A minibinder against a bacterial Nudix hydrolase domain-containing protein

The surface that the binder covered on its target, a bacterial Nudix hydrolase domain-containing protein, was built mostly from beta strands, with adjoining loops and a short stretch of helix. It offered aromatic and aliphatic side chains interspersed with polar and charged ones.

Target sequence: MPAVLVYARRSGRVLMIHRDARDQASDYHSGKWNGLGGKCEPDESPRQTAKRELREESGLDLAEESFRPLGVLQFPNFKAHKSEDWLAFVFTVDVPDAAQVLGGPEGSLHWIPDSDVPSLALWKGDALFLPYVLAQRPFIGTIWYEGEEVSRHWIQVLS

Starting minibinder, 90 residues: GSSSSDDDEEAKERLLRLIRKTADSLKKRPPDSEAARKARRFLIRMLIMAAQLLLDAIESSGSSSSSSSSMMSSLRDLLRELEEMLRRSQ

Backbone model:
């Protein structure tokens, strides 16, 4: 299953979504902080998916070419699709200071200072690679989840 | 971390298989529009990037095992195949 993660950046801050625990009946417990993203549609490239997901979740409509691939993650037998491995392409995009962010039904959006990201209630797998996103270092890895716990991982930062 | 060297090897082999499976699925579904051709070319470039990152990770780990050598050879073959697919898609 091709998927994307999108980290919009502005002036030493990263756009994060906070999912309210009472707003969603999902397989995941809400109340955690995430990057934006989702599954690729059958006729979409990962960059087109990154652009669409960012627009849908935040109202930011940025040029497709401004989405820069940074990393690749494999999620074996991901919880929502237990018979299927997910291949996630991680993107960053620089946001102009004048651009307006509009929240959607998925949760509230916040510009989090890079230094504050480690103190957020993150998914445990996200805590393993987010430092490389903040440092803009290319990376590749595999994260096995069992529920909310990471049972195994391999992550290699490059350069 | 919590991973062993056998777990690291399993992760890399599984990721190689996933990249190859994704590439093979593109061969079975020729694009039927200009938009589909553009999306296909970008996905091929992303698979090239993934395969190159995985190859770089194996090389930088310093492992000289026969399984690492086999994976590097398979990745170089996959990169050649993906680059050919990209060239034919232009």
């Amino acid at each position: 299953m091709p998927a994307v993660l999108v980290y919009a950046r502005r002036s030493g801050r990263v756009l994060m979504i906070h999912r309210d625990a009472r707003d969603q009946a999902s397989d995941y417990h809400s109340g955690k902080w995430n990057g934006l993203g989702g599954k690729c549609e059958p006729d979409e490239s990962p960059r087109q998916t990154a652009k669409r997901e960012l627009r849908e979740e935040s109202g930011l409509d940025l040029a497709e070419e401004s989405f820069r691939p940074l990393g690749v993650l494999q999620f074996p037998n991901f919880k929502a699709h237990k018979s299927e491995d997910w291949l996630a392409f991680v993107f960053t995009v620089d946001v102009p200071d004048a651009a307006q962010v509009l929240g959607g039904p998925e949760g509230s959006l916040h510009w989090i200072p890079d230094s504050d990201v480690p103190s957020l209630a993150l998914w445990k797998g996200d805590a393993l690679f987010l430092p490389y996103v903040l440092a803009q270092r290319p990376f590749i890895g595999t994260i096995w989840y069992e529920g909310e716990e990471v049972s195994r991982h391999w992550i290699q930062v490059l350069s | 971390g919590s991973s062993s060297s056998d777990d690291d090897e399993e992760a890399k082999e599984r990721l190689l298989r996933l990249i190859r499976k994704t590439a093979d699925s593109l061969k079975k579904r020729p694009p039927d529009s200009e938009a589909a051709r553009k999306a296909r070319r970008f996905l091929i470039r992303m698979l090239i990037m993934a395969a190159q990152l995985l190859l770089d990770a194996i090389e930088s780990s310093g492992s000289s095992s026969s399984s690492s050598s086999s994976m590097m050879s398979s990745l170089r073959d996959l990169l050649r195949e993906l680059e050919e697919m990209l060239r034919r898609s232009q």

All structures and effects described here came from computational prediction, and none was measured.

At the start, binder helix 1 lay against target residues including Gln74, Trp144, Arg152 and Trp154. Helix 2 ran from the target's Ser45 and Pro46, past Phe89 and Val72, to Gln156. Each variant made one substitution in the current lead, meaning the best design so far.

Bottom line on p.Leu54Glu: much poorer predicted binding. In helix 2, Leu54 had rested against the target's Trp154, and with glutamate the binder could not be placed reliably. Burying a carboxylate against an aromatic ring means stripping away its water with little in return, which probably explains the loss.

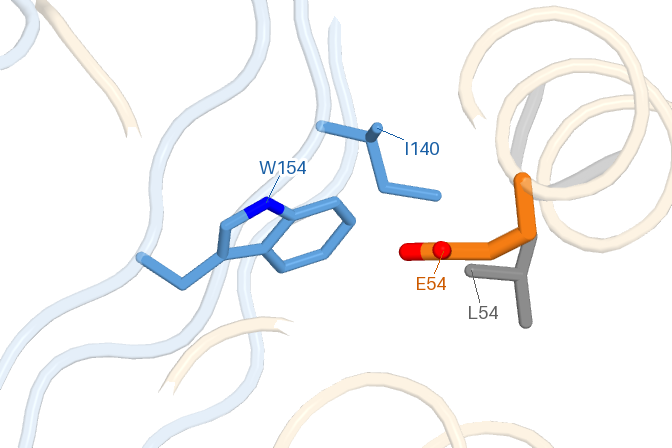
The p.Leu54Glu variant laid onto the earlier pose, with the old side chain gray, the new one orange, and target Ile140 and Trp154 blue. Throughout, dashed lines are the polar contacts of just the one model drawn; a bond that most other predictions lack is treated as absent in the text.

The substitution p.Leu47Glu appeared to impair modelled binding severely. Leu47, also in helix 2, had only grazed the target's Leu87 and Phe89, yet the variant had no dependable docking arrangement. A charge may have been unwelcome beside these nonpolar residues, or the leucine may have supported the binder's own fold.

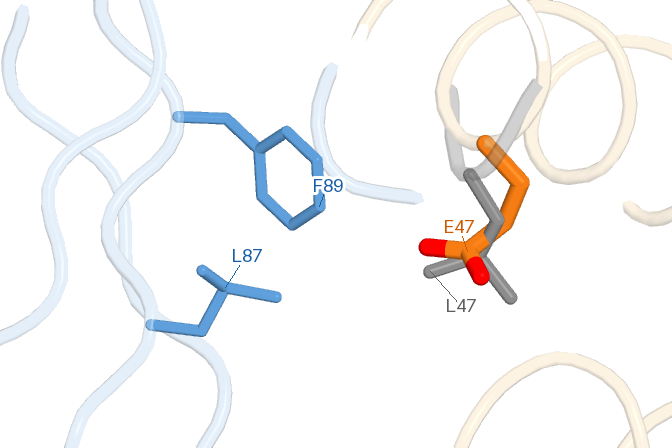
The site of p.Leu47Glu, with target Leu87 and Phe89.

Note on p.Glu10Arg: predicted binding went down. Glu10 in helix 1 had leaned on the target's Trp144 and formed a salt bridge with its Arg152. Arginine instead put positive charge near Arg152, and the binder's Asp7 lost its own bridge to that residue. Attraction had apparently given way to repulsion.

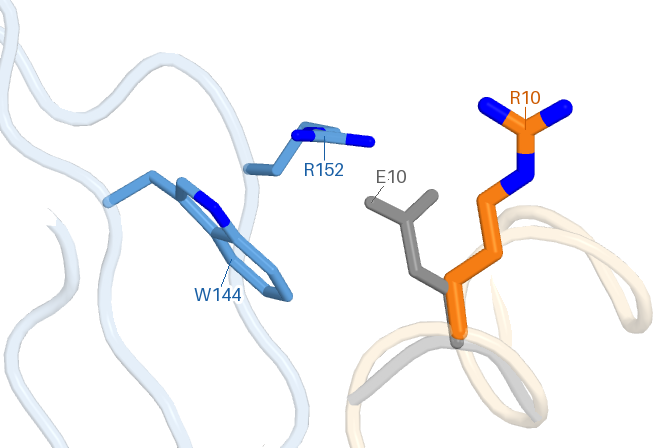
Target Trp144 and Arg152 around p.Glu10Arg.

As I read the prediction, p.Lys12Arg was a loss for binding. At this helix 1 position, both lysine and arginine lay against the target's Trp154, and both carry a positive charge. The contacts did not explain the decline.

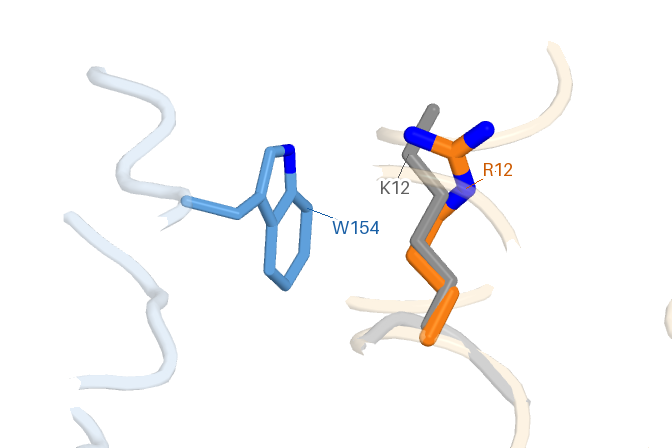
A view of p.Lys12Arg beside target Trp154.

Carrying p.Leu15Gln, the modelled complex appeared far less stable than with the current lead. Leu15 in helix 1 had touched the target's Gln74 and Ile140. Glutamine kept both contacts and hydrogen-bonded to the backbone of target Gly141, while the binder backbone at positions 14 and 15 gained bonds to Gln74. Presumably these did not repay the cost of putting an amide where a hydrocarbon had fitted.

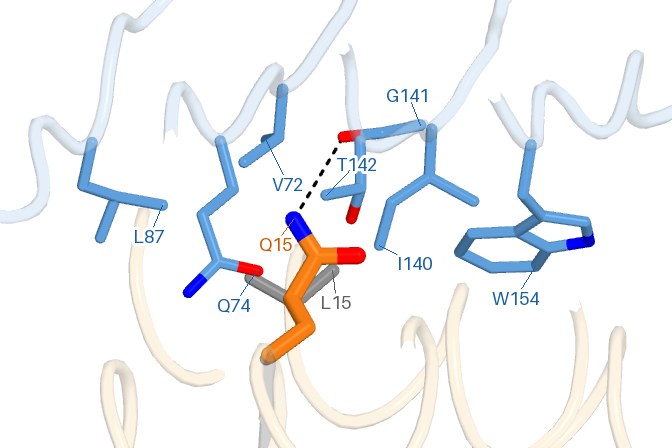
The site of p.Leu15Gln, among target residues including Gln74, Ile140 and Gly141.

Introducing p.Ala50Tyr into the binder sharply decreased its predicted affinity. Ala50 in helix 2 had sat against the target's Val72, and tyrosine left no convincing bound arrangement. The helix probably passed too close to the strand to admit a large ring. The starting design remained the current lead.

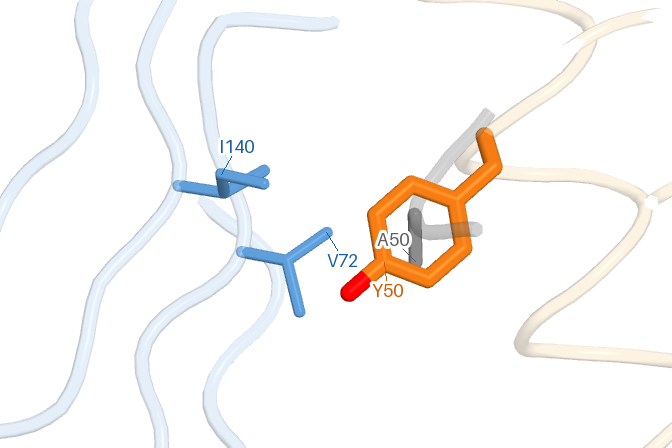
Target Val72 and Ile140 around p.Ala50Tyr.

For p.Ser60Gln, the bottom line was improved predicted binding. Ser60 in helix 2 had hydrogen-bonded to the target's Gln156. Glutamine bonded instead to the backbone of target Val157, and the backbone of binder Ala57 picked up a bond to Gln156. The longer side chain plausibly reached a better partner at the end of the strand. This variant became the current lead.

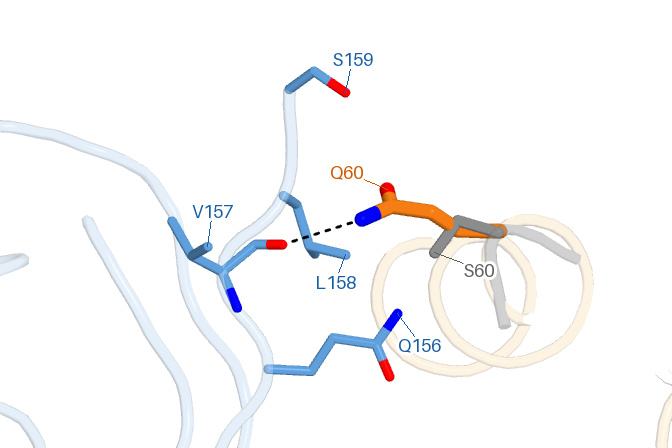
A view of p.Ser60Gln with target Gln156, Val157, Leu158 and Ser159.

In the prediction, p.Ala57Ile appeared to impair binding greatly. Ala57 in helix 2 had nestled against the target's Trp154 while its backbone bonded to Gln156. With isoleucine, the binder's placement became uncertain, suggesting that a branched side chain crowded this close approach.

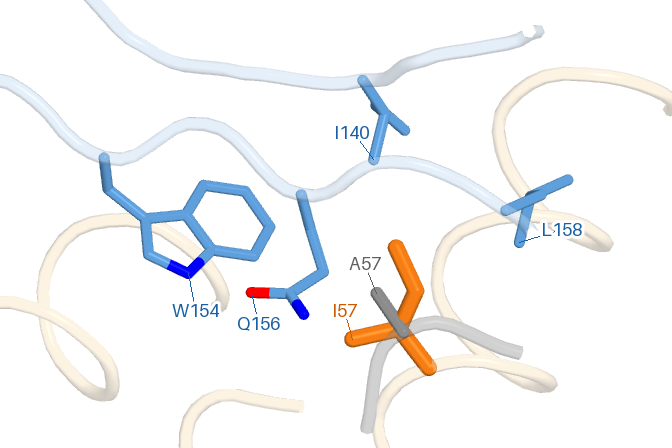
The site of p.Ala57Ile, with target Ile140, Trp154, Gln156 and Leu158.

A note on p.Ala57Pro: computed binding went down steeply. Alanine's contacts with target Trp154 and Gln156 again gave way to a complex that could not be modelled with confidence. Proline is bulkier than alanine and lacks the backbone amide hydrogen that a helix uses, so it may have disturbed both the fit and the helix.

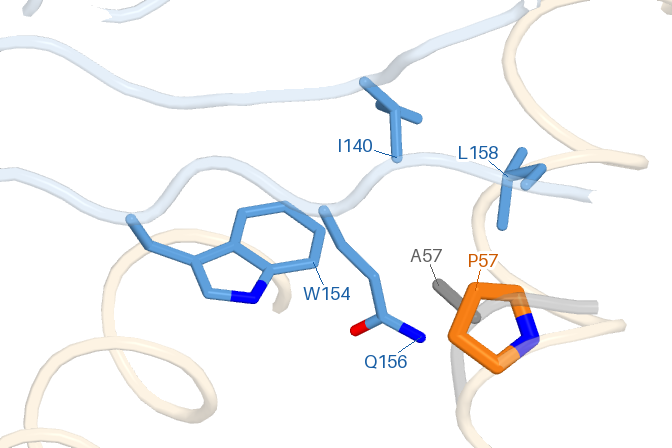
The p.Ala57Pro variant laid onto the earlier pose, with target Ile140, Trp154, Gln156 and Leu158.

The way I saw it, p.Asp56Tyr was a large loss for predicted binding. Asp56 in helix 2 had scarcely reached the target's Leu158, whereas tyrosine settled against it. However, hydrogen bonds disappeared between the binder's Ala57 backbone and target Gln156, and between binder Ser3 and the target's His153 backbone. The added packing may have come at the expense of the fit elsewhere.

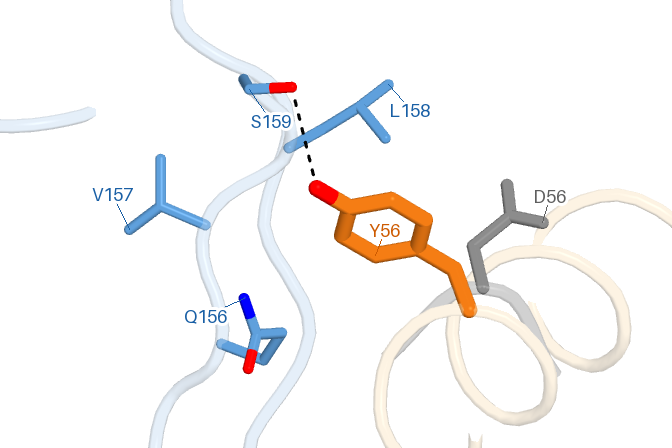
Target Gln156 through Ser159 around p.Asp56Tyr.

With p.Arg14Ser, the modelled complex appeared more stable than with the current lead. Arg14 in helix 1 had lain against the target's Gln74 and Pro76 and formed a salt bridge with Asp85. Serine instead hydrogen-bonded to Gln74 through both side chain and backbone. The binder's Leu15 backbone also gained a bond to Gln74 as that of Ala11 lost one, and binder Ala36 left target Asp43. A small polar residue apparently suited Gln74 well enough to outweigh the lost bridge. The substitution was carried forward with Gln60.

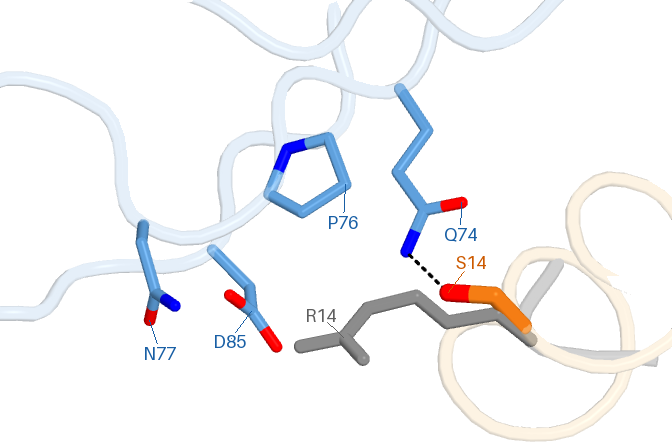
A view of p.Arg14Ser with target Gln74, Pro76, Asn77 and Asp85.

Introducing p.Leu43Phe increased the binder's predicted affinity. Leu43 in helix 2 had contacted the target's Pro46 and Phe89, and phenylalanine extended this to Pro2 and Ser45. Binder Thr22 and Ala36 gained contact with target Leu87 and Asp43, respectively. In exchange, binder Ala39 and Phe42 left target Ser45 and Pro46, and the Ala57 backbone bond to target Gln156 was lost. The broader ring probably covered this patch more fully, and it joined the current lead.

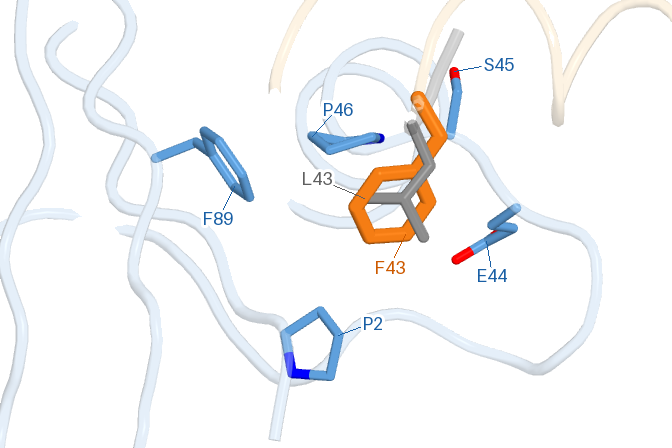
The site of p.Leu43Phe, with target Pro2, Glu44, Ser45, Pro46 and Phe89.

Bottom line on p.Lys38Tyr: far poorer computed binding. Lys38 in helix 2 had no consistent partner on the target, and tyrosine merely brushed its Arg47. The binder shifted, its Ala11 losing contact with target Thr142 and its Leu18 with target Asp85. A change at the periphery thus seemed to have unsettled helix 1.

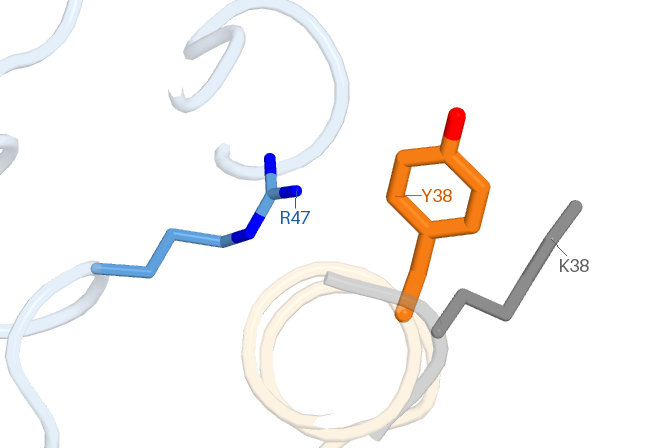
Target Arg47 and p.Lys38Tyr, with the old binder laid onto the new pose.

The substitution p.Asp8Asn appeared to have essentially no effect on predicted binding. Both side chains lay against the target's Trp154 from helix 1, suggesting that their similar shape mattered more than the charge. It was not carried forward.

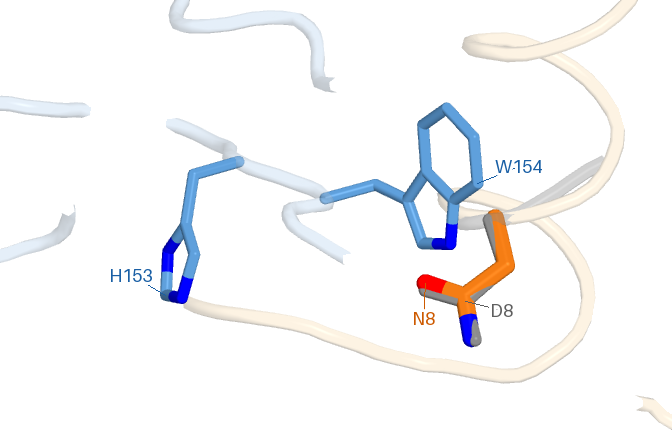
A view of p.Asp8Asn with target His153 and Trp154.

Note on p.Lys12Glu: predicted binding stayed about where it was. Glutamate preserved the contact with target Trp154, which also gained a hydrogen bond from binder Asp8 and packing from Leu15. Meanwhile, binder Ala11 and Thr22 parted from target Thr142 and Leu87. These changes may have cancelled out, and positive charge seemed unnecessary here. The current lead kept lysine.

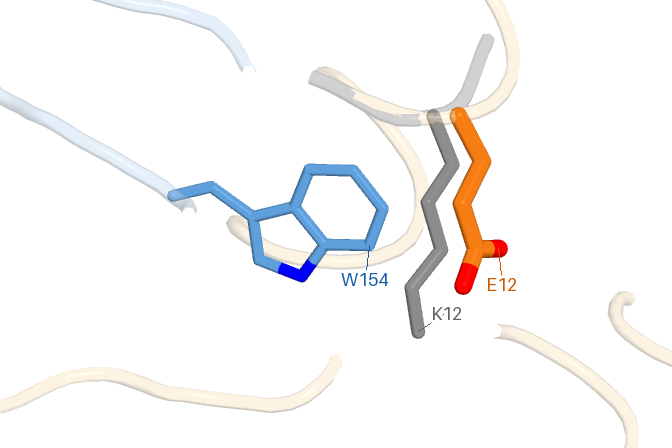
Target Trp154 beside p.Lys12Glu.

To my eye, p.Ala57Leu was a heavy loss for modelled binding. Leucine touched the target's Trp154 and Gln156 as alanine had, but binder Ala11 lost its packing and backbone bond with target Thr142. Relief of a like-charge approach between binder Asp32 and target Asp43 evidently did not compensate. Together with the isoleucine and proline results, this suggested that position 57 had little spare room.

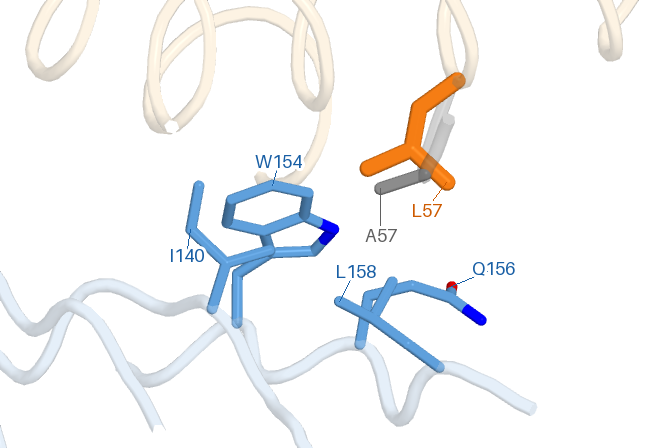
The site of p.Ala57Leu, with target Ile140, Trp154, Gln156 and Leu158.

Carrying p.Leu18Gln, the predicted complex appeared about as stable as with the current lead. Glutamine in helix 1 retained leucine's contacts with target Gln74, Asp85 and Leu87, adding hydrogen bonds to Gln74 and the Asp85 backbone. Binder Leu15 and Asp56 gained packing, but Ala11 and Leu15 lost backbone bonds to the target and Thr22 left target Leu87. These partly polar surroundings seemed to accept either side chain, and leucine stayed.

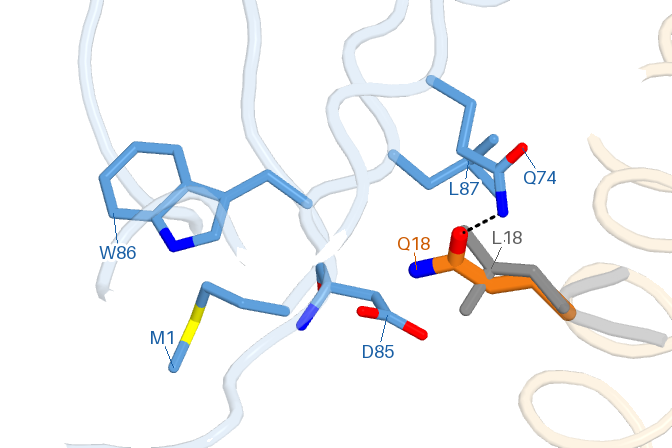
A view of p.Leu18Gln among target residues including Gln74, Asp85 and Leu87.

Introducing p.Ser2Phe left the binder's predicted affinity about unchanged. Ser2, in the amino-terminal loop, had only skimmed the target's His153, and phenylalanine found no lasting contact. The position probably contributed little, and the substitution was not kept.

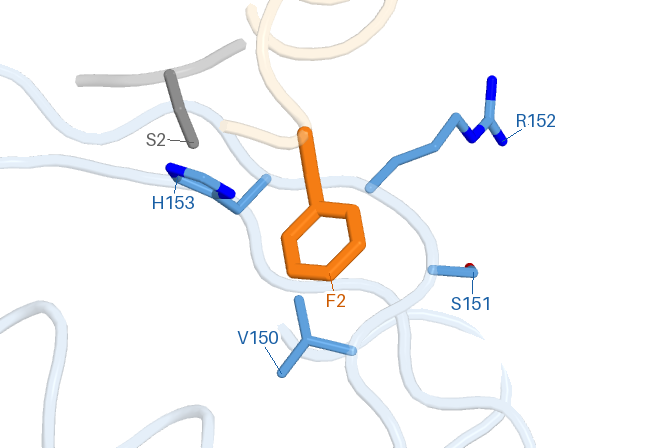
Target Val150 through His153 and p.Ser2Phe, with the old binder laid onto the new pose.

The best design overall carried p.Arg14Ser/p.Leu43Phe/p.Ser60Gln. Its interface was modelled with confidence, and its predicted binding was far better than that of the starting design.

Final sequence: GSSSSDDDEEAKESLLRLIRKTADSLKKRPPDSEAARKARRFFIRMLIMAAQLLLDAIEQSGSSSSSSSSMMSSLRDLLRELEEMLRRSQ

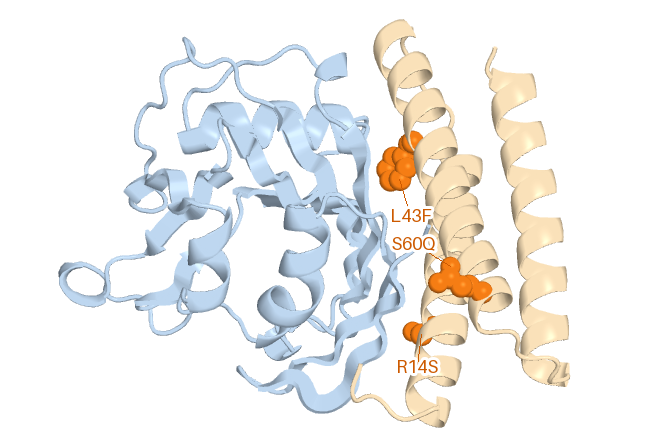
The whole final complex, with the target pale blue, the binder pale orange, and the side chains from p.Arg14Ser/p.Leu43Phe/p.Ser60Gln as orange spheres.

For this target, the predictions favored a closely fitted nonpolar core. Binder Leu15 met target Ile140, Leu54 met Trp154, and an aromatic ring at binder position 43 covered the patch around Pro46 and Phe89. Alanine was preferred at binder positions 50 and 57, where space appeared tight. Around this core, the predictions favored well-placed polar groups on the binder: a small serine at 14 for target Gln74, a longer glutamine at 60 for the Val157 backbone, and an acid at 10 for Arg152.

The changes to avoid, by the same predictions, were glutamate at binder positions 47 and 54, glutamine at 15, arginine at 10 and 12, added bulk at 50 and 57, and tyrosine at 38 and 56. Phenylalanine at 2, asparagine at 8, glutamate at 12 and glutamine at 18 were tolerated without benefit. Extra hydrogen bonds or packing did not by themselves ensure a predicted gain, which seemed to require a side chain whose size and polarity also suited its surroundings.